Q: What is the target, and how does the starting design sit on it?

Target: MESLEMFCVQIISNVGLARSNYIEAINKAREEDFKGAEECIASGKEKFLKGHELHLELFKNEENSNMSISTSVLLMHAEDQLMSAEGFKIIAEELIESYKRINNIEKIIKCES

Starting binder: GEELIKEMKKEILELLQRLLEAMKKRFKQKFELLEEAVEENGGDEEAKLLAAIVELHDEDDIEQFEELIAANKKEIRQ

Here is the predicted structure of the unmutated complex.
């Protein structure tokens, strides 16, 4: 039997890992490891999907009337982290493309010298 | 050519810095709302502890992002 607090903690954990993977993807792209960057995006998406599924299970539990203030704190944080992780995915994907463009320009300059 | 690359890297850094400021503002607003809600509900001690843990978690996120910004700053100086 899983409590609402347990669902919230599991959401936070999974989307936190997703967010960390998206940030690492940016680092990989800056280092010109674009394969590693795409692998981090894929790993982040996997963790995000787990967090999202847990969030949907929360709404299937019809026992959420009389939510405690402690549970409300955790839920607010979990939903904030879901939005943050999704935002970071978009940012990471755009920055990977930006670093690819920089890398292509660097190659052109190197060939011309 | 190299000036264009340097400008592109500076634009990425500026975006990251703006994102950091937005994160800090959002986390501060969230924490203020949580503190107010806990106080209006009798100052529950468990809820106070959880709100403090949320703040520490947000601070860890800020630190991780600051490390990303520092790495990008180092890249431009070269």
């Amino acid at each position: 039997m899983e409590s609402l607090e347990m669902f919230c903690v599991q959401i936070i954990s999974n989307v936190g890992l997703a967010r960390s993977n998206y940030i690492e993807a940016i680092n990989k792209a800056r280092e010109e490891d674009f394969k590693g960057a795409e692998e981090c995006i894929a790993s982040g998406k996997e963790k995000f999907l787990k967090g999202h599924e847990l969030h949907l299970e929360l709404f299937k539990n019809e026992e959420n009337s009389n939510m405690s203030i402690s549970t409300s704190v955790l839920l607010m944080h979990a939903e904030d982290q879901l939005m943050s992780a999704e935002g970071f995915k978009i940012i990471a994907e755009e920055l990977i493309e930006s670093y690819k463009r920089i890398n292509n320009i660097e190659k052109i300059i190197k060939c011309e010298s | 050519g190299e000036e264009l690359i340097k400008e592109m890297k500076k634009e990425i850094l500026e975006l990251l810095q703006r994102l950091l400021e937005a994160m800090k503002k959002r986390f501060k607003q969230k924490f203020e709302l949580l503190e107010e809600a806990v106080e209006e509900n009798g100052g529950d001690e468990e809820a106070k502890l959880l709100a403090a843990i949320v703040e520490l978690h947000d601070e860890d996120d800020i630190e991780q992002f600051e490390e990303l910004i520092a790495a990008n700053k180092k890249e431009i100086r070269q």

A: The target is subunit IIA of a PTS lactose/cellobiose transporter from Clostridium sp. All structures and binding outcomes here are model predictions, not assay measurements.

The minibinder lays two helices along a helical face of the target. In the first, I5, M8, I12, L19 and M23 cover a largely nonpolar strip from the target's I105 to F88, while R26 and K30 form salt bridges with the target's D80. The binder's connecting loop meets the target's I69 and S70, and its second helix runs back past the target's H77, R19 and R30. Each mutant is compared with the parent, the best design so far, and replaces it only by improving on it.

Q: What happens with K30Y+D44I+N72W in the binder?

A: This mutant scores far below the parent. Y30 still touches the target's H77, but lacks the lysine's hydrogen bond to it and the salt bridge with D80. I44 gives up a hydrogen bond to the target's S70, and W72 replaces one to Y99 with packing against the target's R30 and Y99. The pose also shifts. Losing these polar anchors plausibly matters, though no one mutation can be blamed.

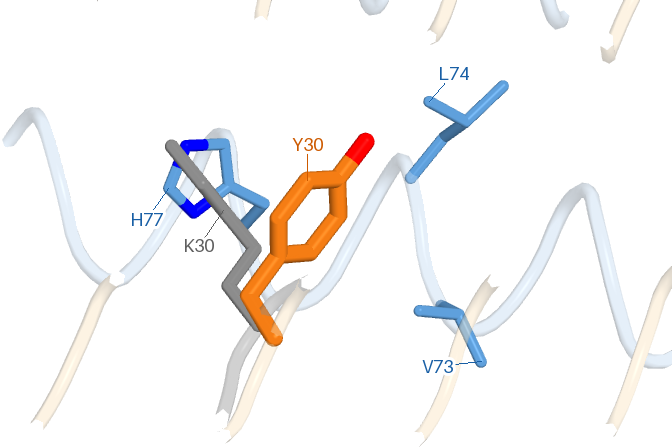
K30Y near the target's V73, L74 and H77, with the old binder laid onto the new pose, the old side chain gray, the new one orange and target residues blue. Each close-up shows one of several predicted models, with close polar atoms joined by dashes; the text goes by what most predictions agree on, which may be fewer bonds.

Q: What about L34Q?

A: It is predicted to be harmless. In the first helix, the binder's L34 rests against the target's V73 and M76, whereas glutamine only grazes V73 and H77. The binder's R26 and K30 gain packing nearby, which may compensate.

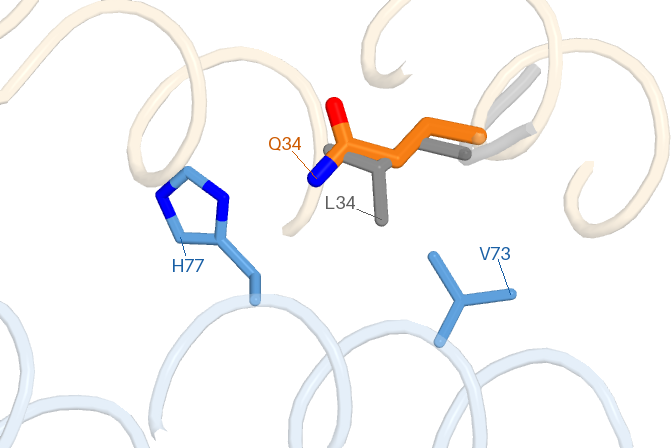
L34Q near the target's V73 and H77, with the old binder laid onto the new pose.

Q: And E2S?

A: The mutant scores level with the parent. Either side chain only brushes the target's I109, so this tip of the binder seems to contribute little.

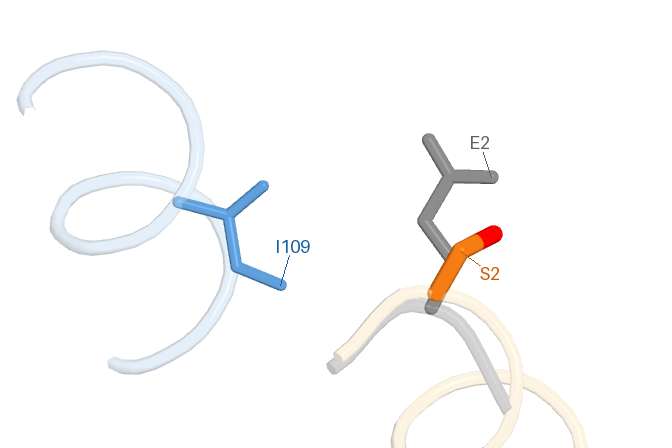
E2S beside the target's I109.

Q: How does I12T+N41R+A47S fare?

A: It is expected to be a much weaker binder. The binder's I12 nestles against the target's L95 and Y99, while the smaller, more polar threonine hardly reaches L95 and S98. Near the loop, R41 keeps contact with the target's I69 and S47 hydrogen-bonds to the backbone of S70, but the binder's D44 lets go of both. Either region could account for the drop.

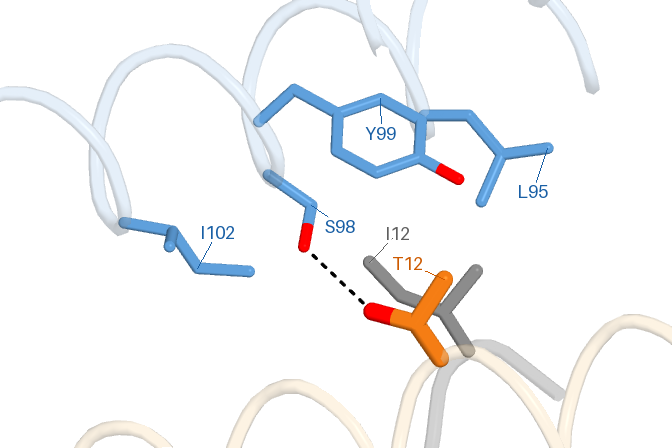
I12T among the target's L95, S98, Y99 and I102.

Q: What does L50P do?

A: By the model, it is about as likely to bind as the parent. Proline keeps the leucine's contact with the target's L74 and loses the one with S70. Proline usually strains a helix, but this one is fairly near the start of the binder's second helix, which may soften the cost.

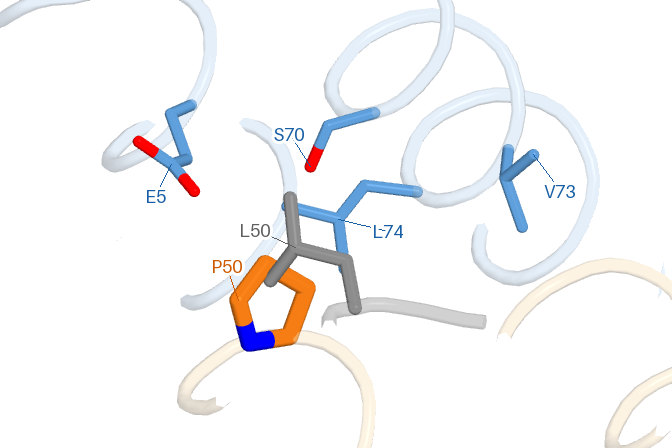
L50P near the target's E5, S70, V73 and L74.

Q: And A71T?

A: It makes no real difference to predicted binding. Late in the binder's second helix, threonine leans on the target's R30, which alanine scarcely reaches. An added contact need not be an improvement.

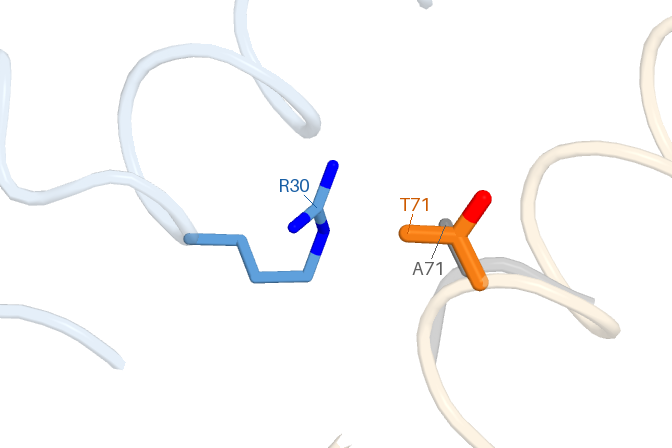
A71T beside the target's R30.

Q: What comes of L4A+L16K+R26V?

A: The combination is predicted to be very harmful. The binder's L4 and L16 only skim the target's I105 and L95. A4 withdraws from the target, K16 brings a positive charge near the target's R30, and V26 cannot keep the salt bridge with D80. Repulsion and the lost bridge are both plausible causes.

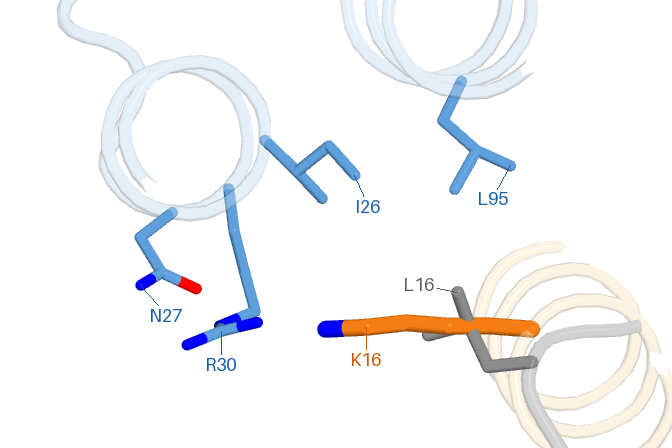
L16K near the target's I26, N27, R30 and L95.

Q: What about I5L+L15M+R26L?

A: This is a poorer predicted binder. L5 adds the target's I102 and I109 to the isoleucine's contacts, and M15 settles against the target's L95. However, L26 loses the salt bridge with the target's D80, suggesting that extra nonpolar packing does not make up for that charge pair.

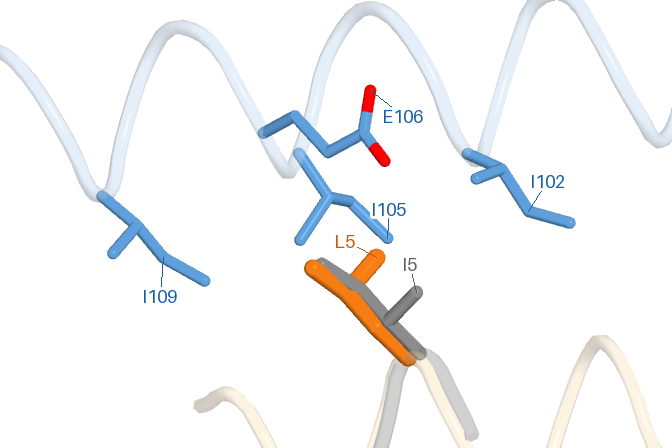
I5L among the target's I102, I105, E106 and I109.

Q: How does D61Y compare?

A: It scores about the same as the parent. In the binder's second helix, tyrosine trades a salt bridge with the target's R19 for packing against the target's R19 and I23, while the binder's M23 loses touch with the target's F88. That salt bridge appears replaceable.

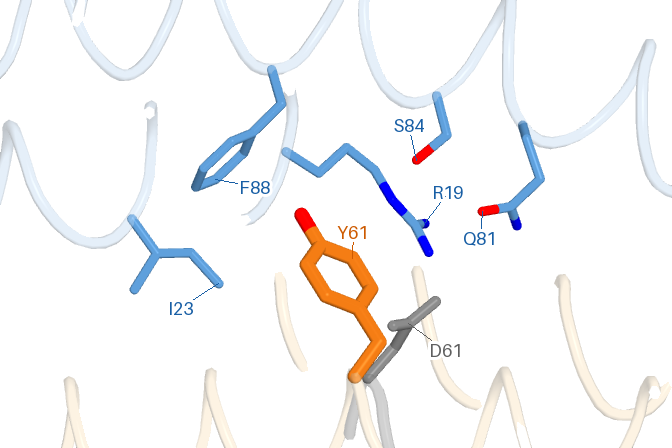
D61Y near the target's R19, I23, Q81, S84 and F88.

Q: And I5M+M8L+A47Q?

A: The model finds it far less likely to bind. M5 exchanges the target's I105 for I102, and L8 keeps I102 but loses R101 and I105. The binder's A47 sits against the target's I69 with a backbone hydrogen bond to S70, whereas Q47 makes no lasting contact, and the binder's D44 detaches too. Both ends of the interface loosen, so the cause is unresolved.

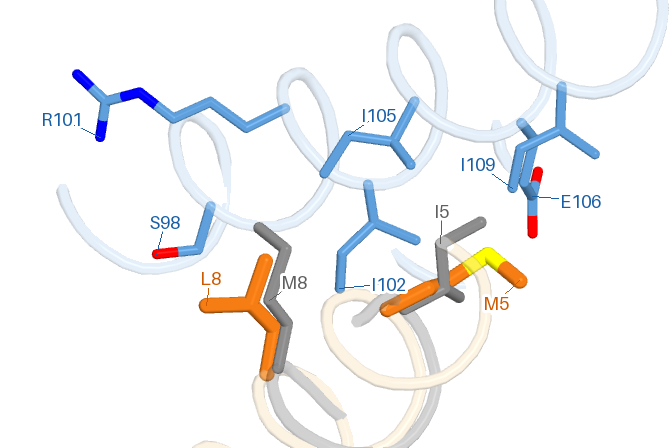
I5M and M8L near the target's S98, R101, I102, I105, E106 and I109.

Q: What happens with E2D+K30R+N72E?

A: The mutant is expected to be a weaker binder. D2 loses a faint contact with the target's I109. The binder's new R30 keeps the salt bridge with the target's D80, but drops the hydrogen bond to H77 and approaches the target's positive R19. E72 touches the target's R30 instead of hydrogen-bonding to Y99. Preserving the charge at binder position 30 may not be enough, although position 72 could equally be responsible.

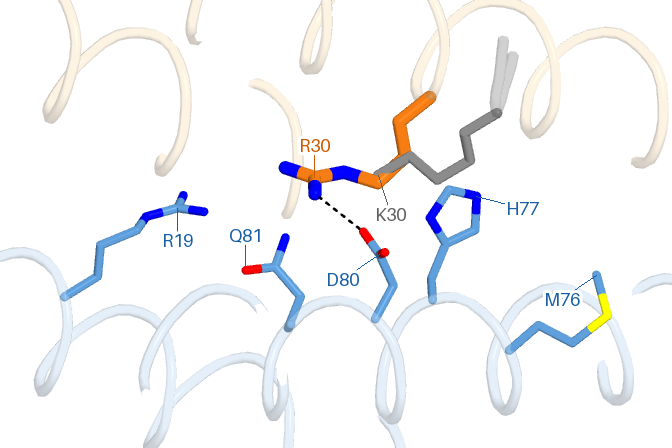
K30R near the target's R19, M76, H77, D80 and Q81.

Q: What about G1S?

A: It is predicted to be harmless. At the binder's very tip, serine has only glancing contact with the target's I109, just as glycine does.

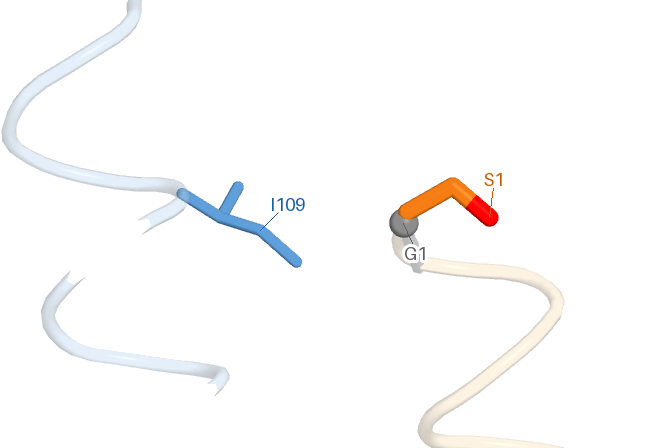
G1S beside the target's I109.

Q: And L19F?

A: This is a better predicted binder, and it becomes the parent. Midway along the binder's first helix, leucine contacts the target's I91, while phenylalanine reaches G87 and F88. Glycine has no side chain, so it probably leaves room for the ring to lie next to the target's aromatic F88. The binder's L15 and L16 also gain contact with the target's I91 and L95, respectively.

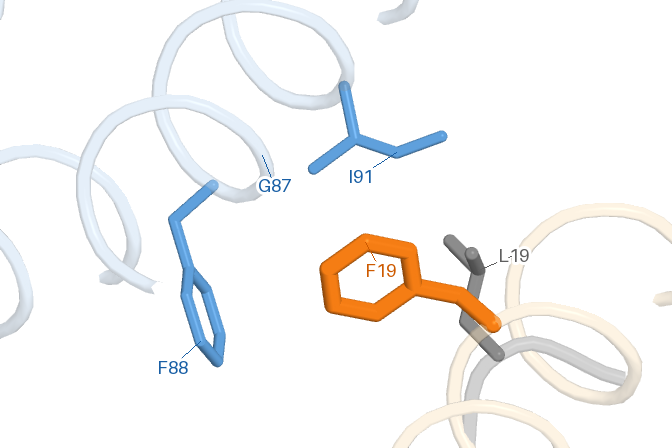
L19F near the target's G87, F88 and I91.

Q: How does A47E+V54L+D58A fare on that parent?

A: It scores far below it. E47 hydrogen-bonds to the target's S70, but loses the alanine's contact with I69. L54 keeps the valine's contact with the target's H77, and A58 removes a negative charge near the target's D80, which ought to help. Further away, the binder's F19 slips off the target's G87. A larger residue at 47 may unsettle the fit, as serine and glutamine also appear in much poorer predicted binders, but none is tried alone.

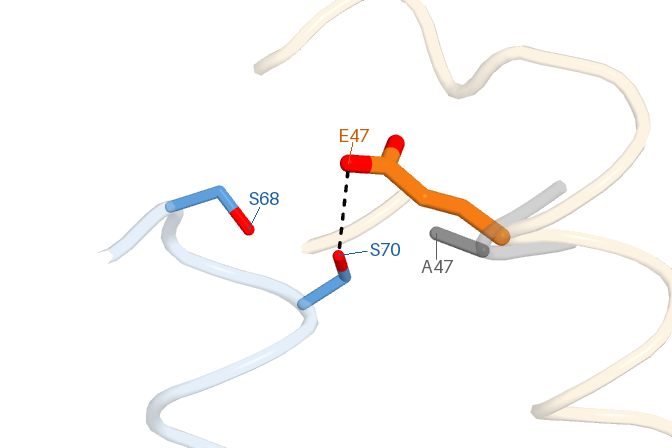
A47E near the target's S68 and S70, with the old binder laid onto the new pose.

Q: What does M8E+E11R+D61Q do?

A: It is more likely to bind, by the model, and becomes the parent, carrying F19 with it. The binder's M8 lies against the target's R101, I102 and I105. Glutamate keeps I102, forms a salt bridge with R101 and hydrogen-bonds to S98, which seems to suit this polar edge of the strip. Binder position 11 stays clear of the target before and after. Q61 still touches the target's R19, exchanging the salt bridge for a hydrogen bond to Q81. The credit belongs to the set, since none of these mutations is isolated.

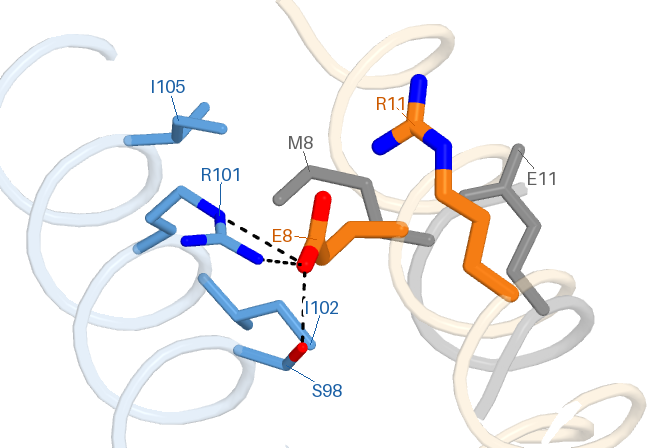
M8E and E11R, with the target's S98, R101, I102 and I105.

Q: And K9E+L15F+R26E?

A: It is predicted to be harmful. E9 largely loses the lysine's contact with the target's I102, and F15 keeps the target's I91 while swapping E94 for L95. E26 forfeits both the salt bridge with the target's D80 and the hydrogen bond that the parent's arginine makes to S84. An acid is a poor partner for D80, and every mutant lacking R26 scores below its parent, though always with other mutations present.

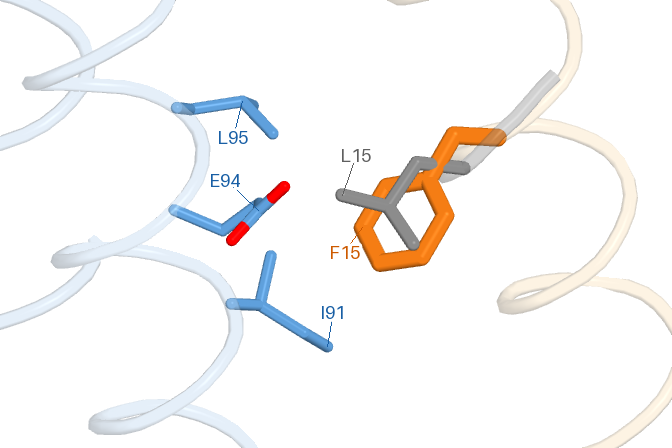
L15F near the target's I91, E94 and L95.

Q: Which design is best overall?

A: It is the starting binder with M8E+E11R+L19F+D61Q. It scores above the start, and its interface is predicted with confidence.

Final binder: GEELIKEEKKRILELLQRFLEAMKKRFKQKFELLEEAVEENGGDEEAKLLAAIVELHDEDQIEQFEELIAANKKEIRQ

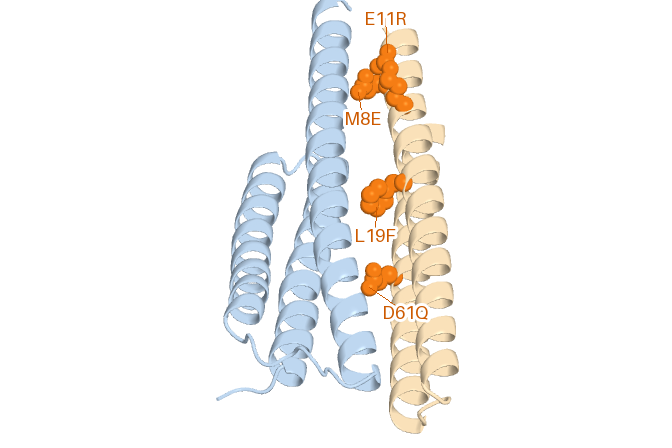
The whole final complex, with the target pale blue, the binder pale orange and the side chains that differ from the start as orange spheres.

Q: What does this target want from a binder?

A: The predictions favor nonpolar side chains at binder positions 5, 12, 15, 16 and 23, along the target's strip from F88 to I105. The clearest single lesson is phenylalanine at binder position 19, over the target's G87 and F88.

The other preferences are inferred from combined mutations. The target's D80 appears to want the binder's R26 and K30, which also hydrogen-bond to the target's S84 and H77, respectively. Glutamate at binder position 8 suits the target's R101 and S98, glutamine at 61 suits Q81, asparagine at 72 suits Y99, and a small alanine at 47 fits against I69 and S70.

Binder positions 1, 2, 34, 50, 61 and 71 each tolerate the single mutation tried there. The predictions argue against removing the positive charges facing the target's D80, placing lysine at binder position 16 near the target's R30, putting a small polar residue at 12, or enlarging 47.